How can a nanobody grip a surface that mixes hydrophobic side chains, a strand's backbone groups and polar residues on a helix? That is the problem posed by this site on a UDP-glycosyltransferase domain-containing protein from Pentapetalae plants.

Target: MADREEQNHQHIVMLPFMAQGHLIPFLALANQIHRRFGFTITIATTPLNLHHLAAVVAKNPTPSSGIHLFELPLNTSDHGLPPNAENTESLPLNLVVNLFHSSTSLEPPFRALIQNITADQNGRPPLCIISDVFMGWANAVAESFGTVNVTFTTGGAYGTAAYVSLWQHLPHRRRTTDLCKPSINNNLL

Starting nanobody: QVQLVESGGGLVQAGGSLRLSCAASGFTGGDINEYWYRQAPGKEREWVAAIFAENGSTRYADSVKGRFTISRDNAKNTVYLQMNSLKPEDTAVYYCNVSTFPGGIVILSYWGQGTQVTVSA

In silico complex, binder last:
């Protein structure tokens, strides 16, 4: 018989791209997973984007803090970005590429997060990483810890609706590990 | 506001011992998880040991298990790494890392500046 404590310690780590159109859908997905399965969810993002997400979470607090926000430092000057330029919404086109390239600097602190969670779980890594399509290095991180990376695209209502619909139709036949199968990569807008 | 200061590094011969300290300010010992990492020249930073706030449990990387012991003194807000039976491959800069929940759901992570450990053959 499975130990109830072991099943209750499932942890998912999310890595959205630095844009409001990506952050809010990831938070919605985290709330859905937490409500439905009781898993712990950690969303990792940069300081300003974390501040924005924390304000959204404050409007709908959860009693047991099942959703956490983890800060990934970003030094904008290292990437030719102006101060406080941590998302795409107000950057000129020539600087958006710099923000995309800056995402690689997030990998070391993200690896430390995964390592710390794994140590907390006595060597068991997170159930999966759910990453944005633009965070391509997340696959290598998942492989190095013996977990899986699930790509979640937020490029349009069809992508989000299809992903949620797949989860709603699959739970009748699924175990916890099936929750972390790759999602459909849909419209970019 | 949060500061982590490592100390206790130095030069030691293989088979020797050192005790590293990480003094933290701005935290209480009951609210944080504490970790030691190390980085050898030309290598990526690697995890060494952890001690957890909730139950005081400890975890170790396989490469140090049985030789290193992590402990915490809550009255001094200080974490220790006792390193015994040191090997030349333990040579690295050792970093203290803490994770905290300041005021709720936000997890912040802090790093010290490191202390050098050199183990001569």

Every structure and every effect on binding here is a computed prediction, not a measurement. Numbering is sequential along each chain. Each mutant is built on and compared with the baseline, the best design so far.

What do N33R, Y35W, F101Y and I107S do together? Binder Asn33 grazes target Asp120, Tyr35 meets target Asn116, and Phe101 meets target His68. Binder Ile107 rests on target His68 and Phe70 and pairs backbones with target Leu69.

Result: A large predicted loss, with no reliable pose. Serine may strip hydrophobic contact from the strand, or tryptophan may crowd the helix.

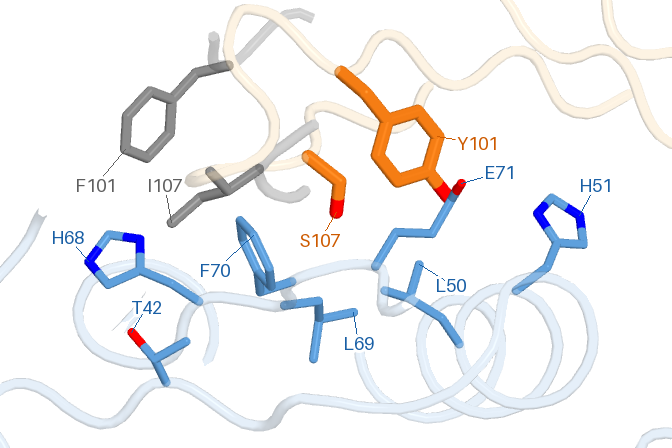
I107S and F101Y near target His68 to Glu71, with old side chains gray, new ones orange and target residues blue. The close-ups each come from a single predicted structure, whose polar contacts are dashed; the description keeps to bonds found in a majority of the models.

How do R59K, N97Y, I107V and L108V fare? Binder Arg59 and Asn97 hydrogen-bond to target Asn122 and Asn116 respectively, while binder Ile107 lines the strand and Leu108 grazes target Glu71.

Result: The mutant ranks far worse and cannot be placed confidently. Tyrosine may be too bulky for position 97.

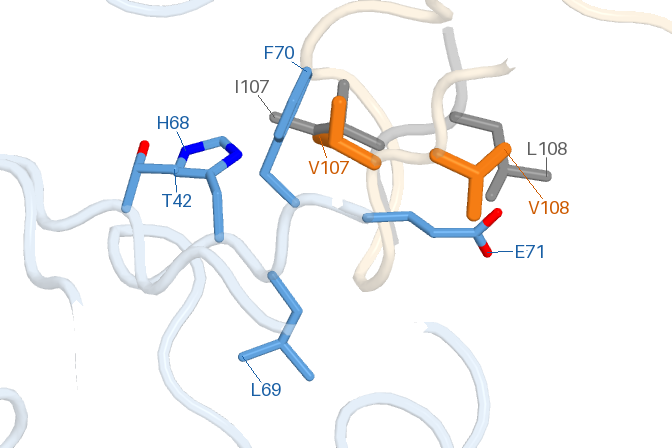
I107V and L108V beside target His68 to Glu71.

What follows from F52N and V106P? Binder Phe52 covers target Ala119 and Asp120, and binder Val106 touches target Leu50.

Result: Predicted binding is weaker. Asn52 finds no steady partner. Pro106 touches target Leu50 and Leu69, but neighboring binder Ile105 loses its backbone bond to Leu69, suggesting that proline distorts the pairing.

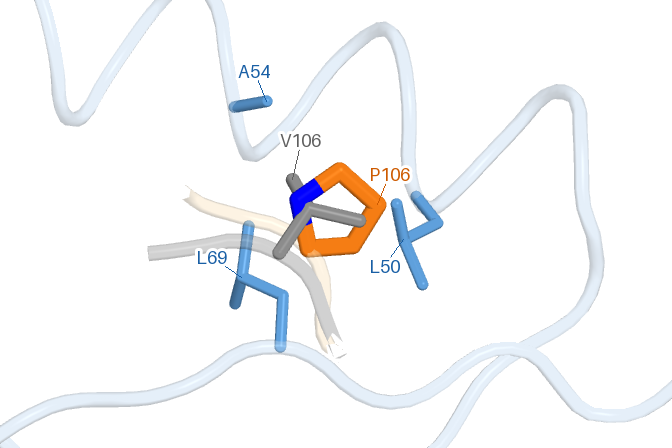
V106P beside target Leu50, Ala54 and Leu69.

What about F52K and F101W, replacing the rings that lie against target Ala119 and Asp120 and against target His68?

Result: A predicted gain, and both replacements enter the baseline. Lys52 hydrogen-bonds to the backbone of target Asp120, a residue that also gains a bond from binder Asn33 and contact with binder Tyr35. Trp101 makes no steady contact, so this polar cluster is the likelier cause, though neither replacement is tested alone.

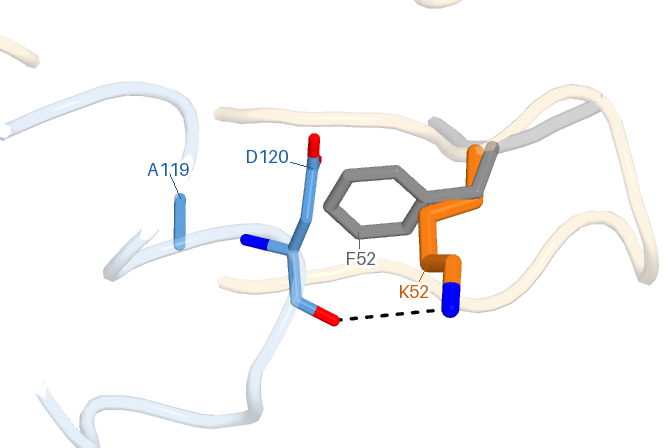
F52K beside target Ala119 and Asp120.

How do Y35W and S109R compare? Binder Tyr35 touches target Asn116 and hydrogen-bonds to target Asp120; binder Ser109 touches target Phe70.

Result: The calculation strongly disfavors them and finds no dependable pose. Tryptophan lacks tyrosine's hydroxyl, and arginine may fit poorly beside Phe70.

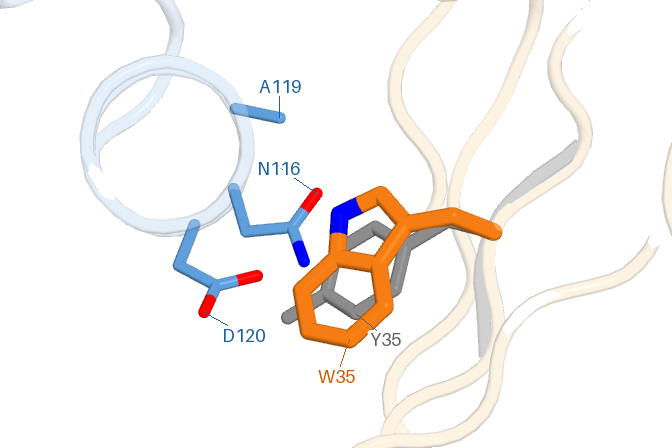
Y35W overlaid on the baseline pose, near target Asn116 and Asp120.

What happens with Y35S, K52H, R59L and I107E? Binder Tyr35 and Lys52 bond to target Asp120, Arg59 bonds to target Asn122, and Ile107 covers target His68 and Phe70.

Result: Predicted binding is much weaker, and the pose is uncertain. The helix and strand contacts probably suffer together.

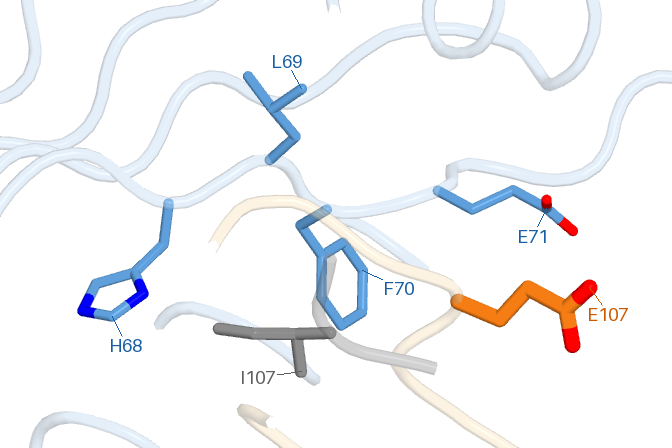
I107E overlaid on the baseline pose, near target His68 and Phe70.

Where do Y35W, K52L, S99G and S109I rank? Binder Tyr35 and Lys52 hold target Asp120, Ser99 grazes target Asn116, and Ser109 meets target Phe70.

Result: Far worse, with no trustworthy placement. Removing two hydrogen-bond partners of Asp120 is a plausible cause.

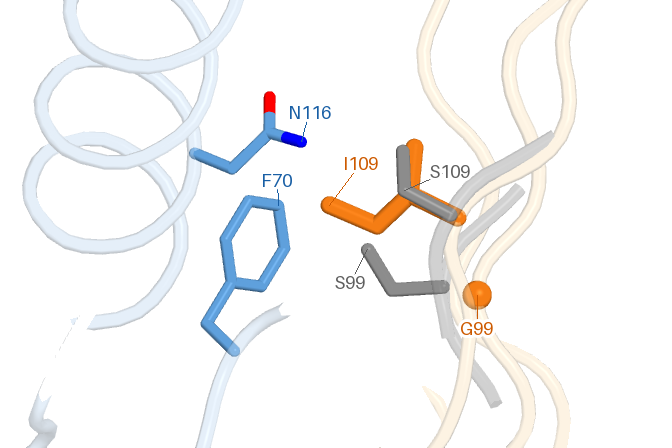
S109I and S99G overlaid on the baseline pose, near target Phe70 and Asn116.

What do G104Q and S109L do? Binder Gly104 skims target His68, and binder Ser109 contacts target Phe70.

Result: A predicted loss. Yet Gln104 makes a backbone hydrogen bond to His68, Leu109 touches target Phe70 and Ala112, and binder Leu108 reaches target Glu71. These added contacts do not explain the outcome.

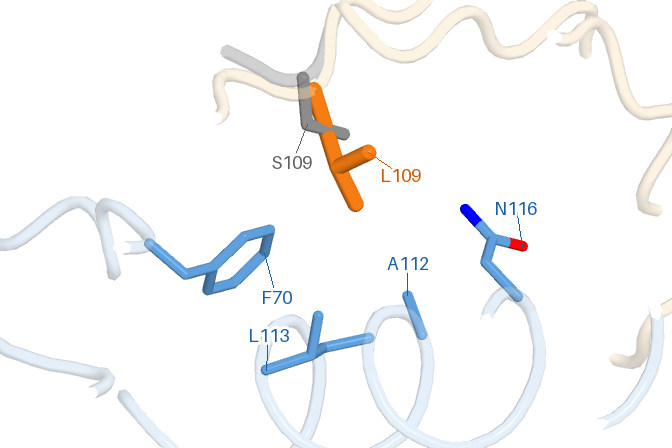
S109L among target Phe70, Ala112, Leu113 and Asn116.

How do R59K and N97S fare? Binder Arg59 lies across target Ala119, Asn122 and Gly123, bonding to the Asn122 backbone; binder Asn97 bonds to target Asn116.

Result: This mutant ranks far worse. Lys59 merely touches Asn122, Ser97 has no steady partner, and binder Trp111 leaves target Ala112. Both shorter side chains seem unable to reproduce the original hydrogen bonds.

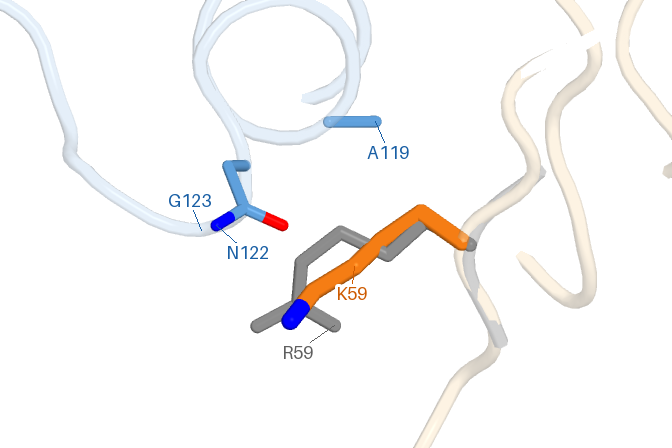
R59K beside target Ala119, Asn122 and Gly123.

What about Y35H and I107Q? Binder Tyr35 spans target Asn116 and Asp120, while binder Ile107 spans target His68 and Phe70.

Result: The calculation disfavors the pair. His35 hydrogen-bonds to both helix residues, and Gln107 pairs backbones with target Leu69 and Glu71. However, they give up packing against Asp120 and His68 respectively, which extra hydrogen bonds may not repay.

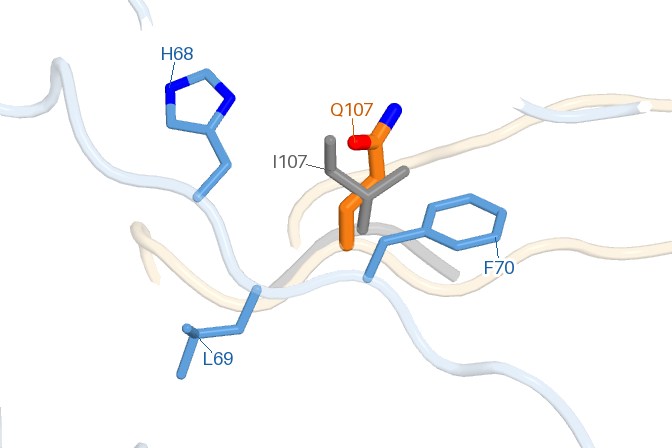
I107Q beside target His68, Leu69 and Phe70.

What follows from Y35W, R59H, N97D and S109L? Binder Tyr35 and Asn97 share target Asn116, Arg59 holds target Asn122, and Ser109 touches target Phe70.

Result: The predicted loss is large, and no clear pose emerges. Disrupted hydrogen bonding along the helix and adjoining loop is a likely reason.

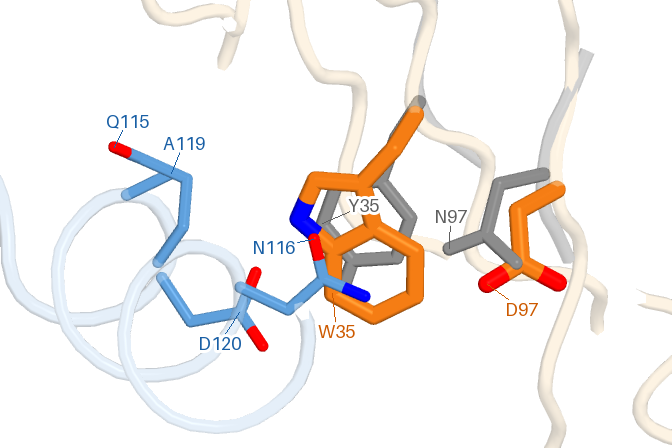
Y35W and N97D overlaid on the baseline pose, near target Asn116 and Asp120.

How do N33M, R59K, S99A and S109T compare? Binder Asn33 bonds to target Asp120 and Arg59 to target Asn122; the serines lie by target Asn116 and Phe70.

Result: Predicted binding is much weaker. Thr109 keeps the Phe70 contact, but Met33 and Lys59 lack their predecessors' hydrogen bonds, Ala99 has no steady contact, and binder Lys52 loses its bond to Asp120. The thinned polar network probably accounts for this.

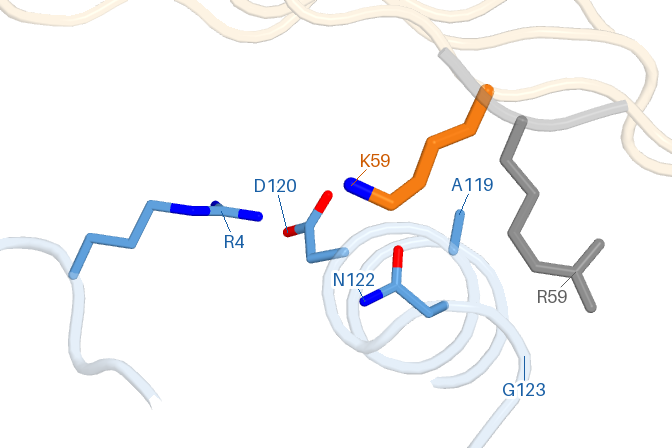
R59K near target Ala119, Asp120, Asn122 and Gly123.

What happens with N33R, G104E, I105Y and I107R? Binder Asn33 bonds to target Asp120, Gly104 skims target His68, and both isoleucines pair backbones with target Leu69.

Result: Predicted binding is about the same. Arg33 forms salt bridges with target Glu5 and Asp120. Arg107 also bridges to Asp120 but leaves His68, which Glu104 only grazes, and Tyr105 reaches target Val57. The cost of taking charges out of water may offset the new contacts.

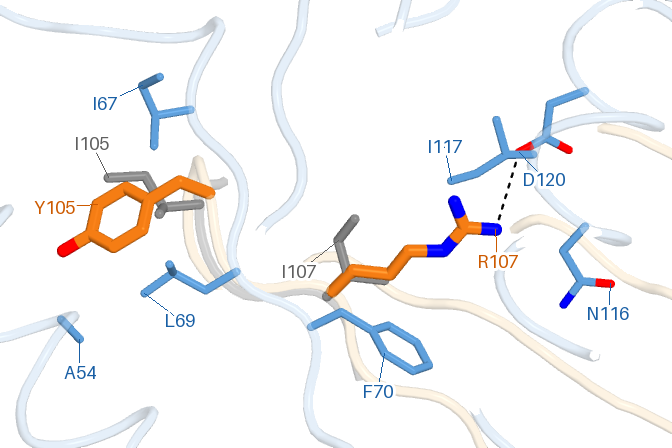
I107R and I105Y near target Ala54, Leu69, Phe70 and Asp120.

Where do V106G and I107V rank? Binder Val106 touches target Leu50 and Leu69, and binder Ile107 covers target His68 and Phe70.

Result: They rank worse. Val107 keeps the same partners, while Gly106 scarcely reaches Leu69, suggesting a cost from lost hydrophobic contact and a looser backbone.

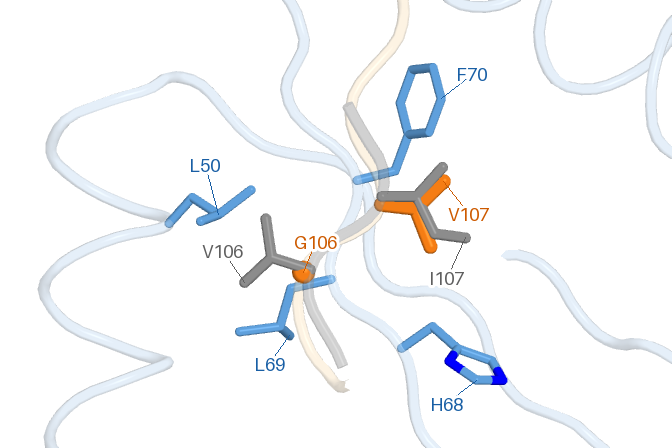
I107V and V106G near target Leu50, His68, Leu69 and Phe70.

What do S99N, G103T, I105Y and S109P do? Binder Ser99 grazes target Asn116, Gly103 has no steady partner, Ile105 pairs with target Leu69, and Ser109 touches target Phe70.

Result: The calculation favors this mutant, which becomes the baseline. Tyr105 keeps the backbone bond and spreads over target Ala54, Val57 and Leu69, while Pro109 meets target Phe70 and Glu71. Binder Ile107 adds a backbone bond to Glu71, and binder Trp101 reaches target His68. Asn99 and Thr103 make little or no contact. Broader packing and a stiffer loop may explain the gain, though no replacement is isolated.

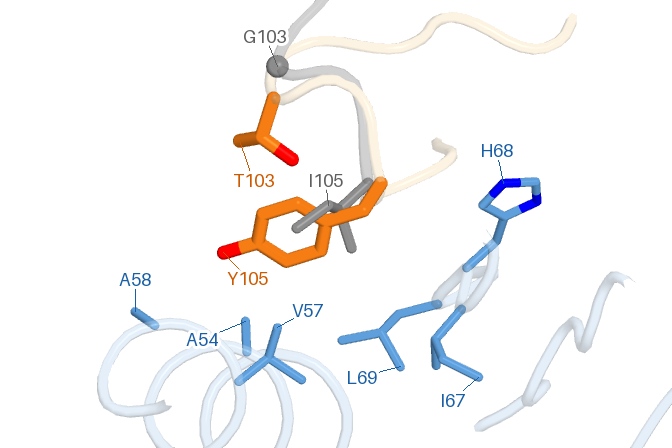
I105Y and G103T near target Ala54, Val57, His68 and Leu69.

The best design overall carries F52K, S99N, F101W, G103T, I105Y and S109P, and its predicted binding is far stronger than the starting nanobody's.

Final nanobody: QVQLVESGGGLVQAGGSLRLSCAASGFTGGDINEYWYRQAPGKEREWVAAIKAENGSTRYADSVKGRFTISRDNAKNTVYLQMNSLKPEDTAVYYCNVNTWPTGYVILPYWGQGTQVTVSA

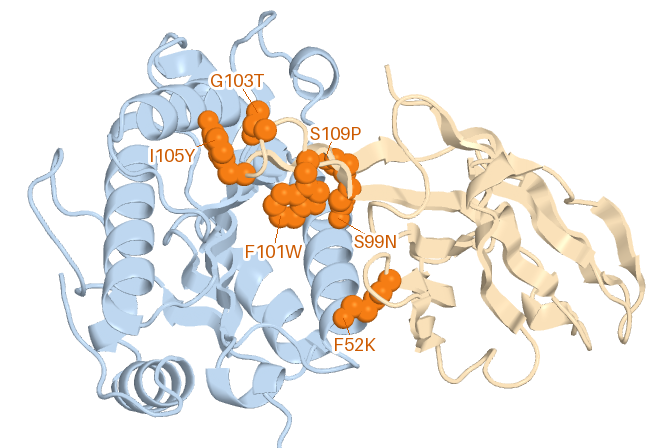
The final complex, with the target pale blue, the binder pale orange and changed side chains as orange spheres.

The predictions favor a binder with two kinds of surface. Facing target Asn116, Asp120 and Asn122, they favor hydrogen-bonding side chains: binder Asn33, Tyr35, Tyr37, Lys52, Arg59 and Asn97, flanked by Trp47 and Trp111. Along target His68 to Glu71, they favor backbone pairing through binder positions 105 and 107, supported by aromatic Tyr105, hydrophobic Val106 and Ile107, and compact Pro109.

They disfavor mutants that replace binder Tyr35, Arg59 or Asn97, or put glycine or proline at 106, and extra salt bridges bring no net predicted gain. Because replacements always come in groups, each lesson about a single position remains an inference.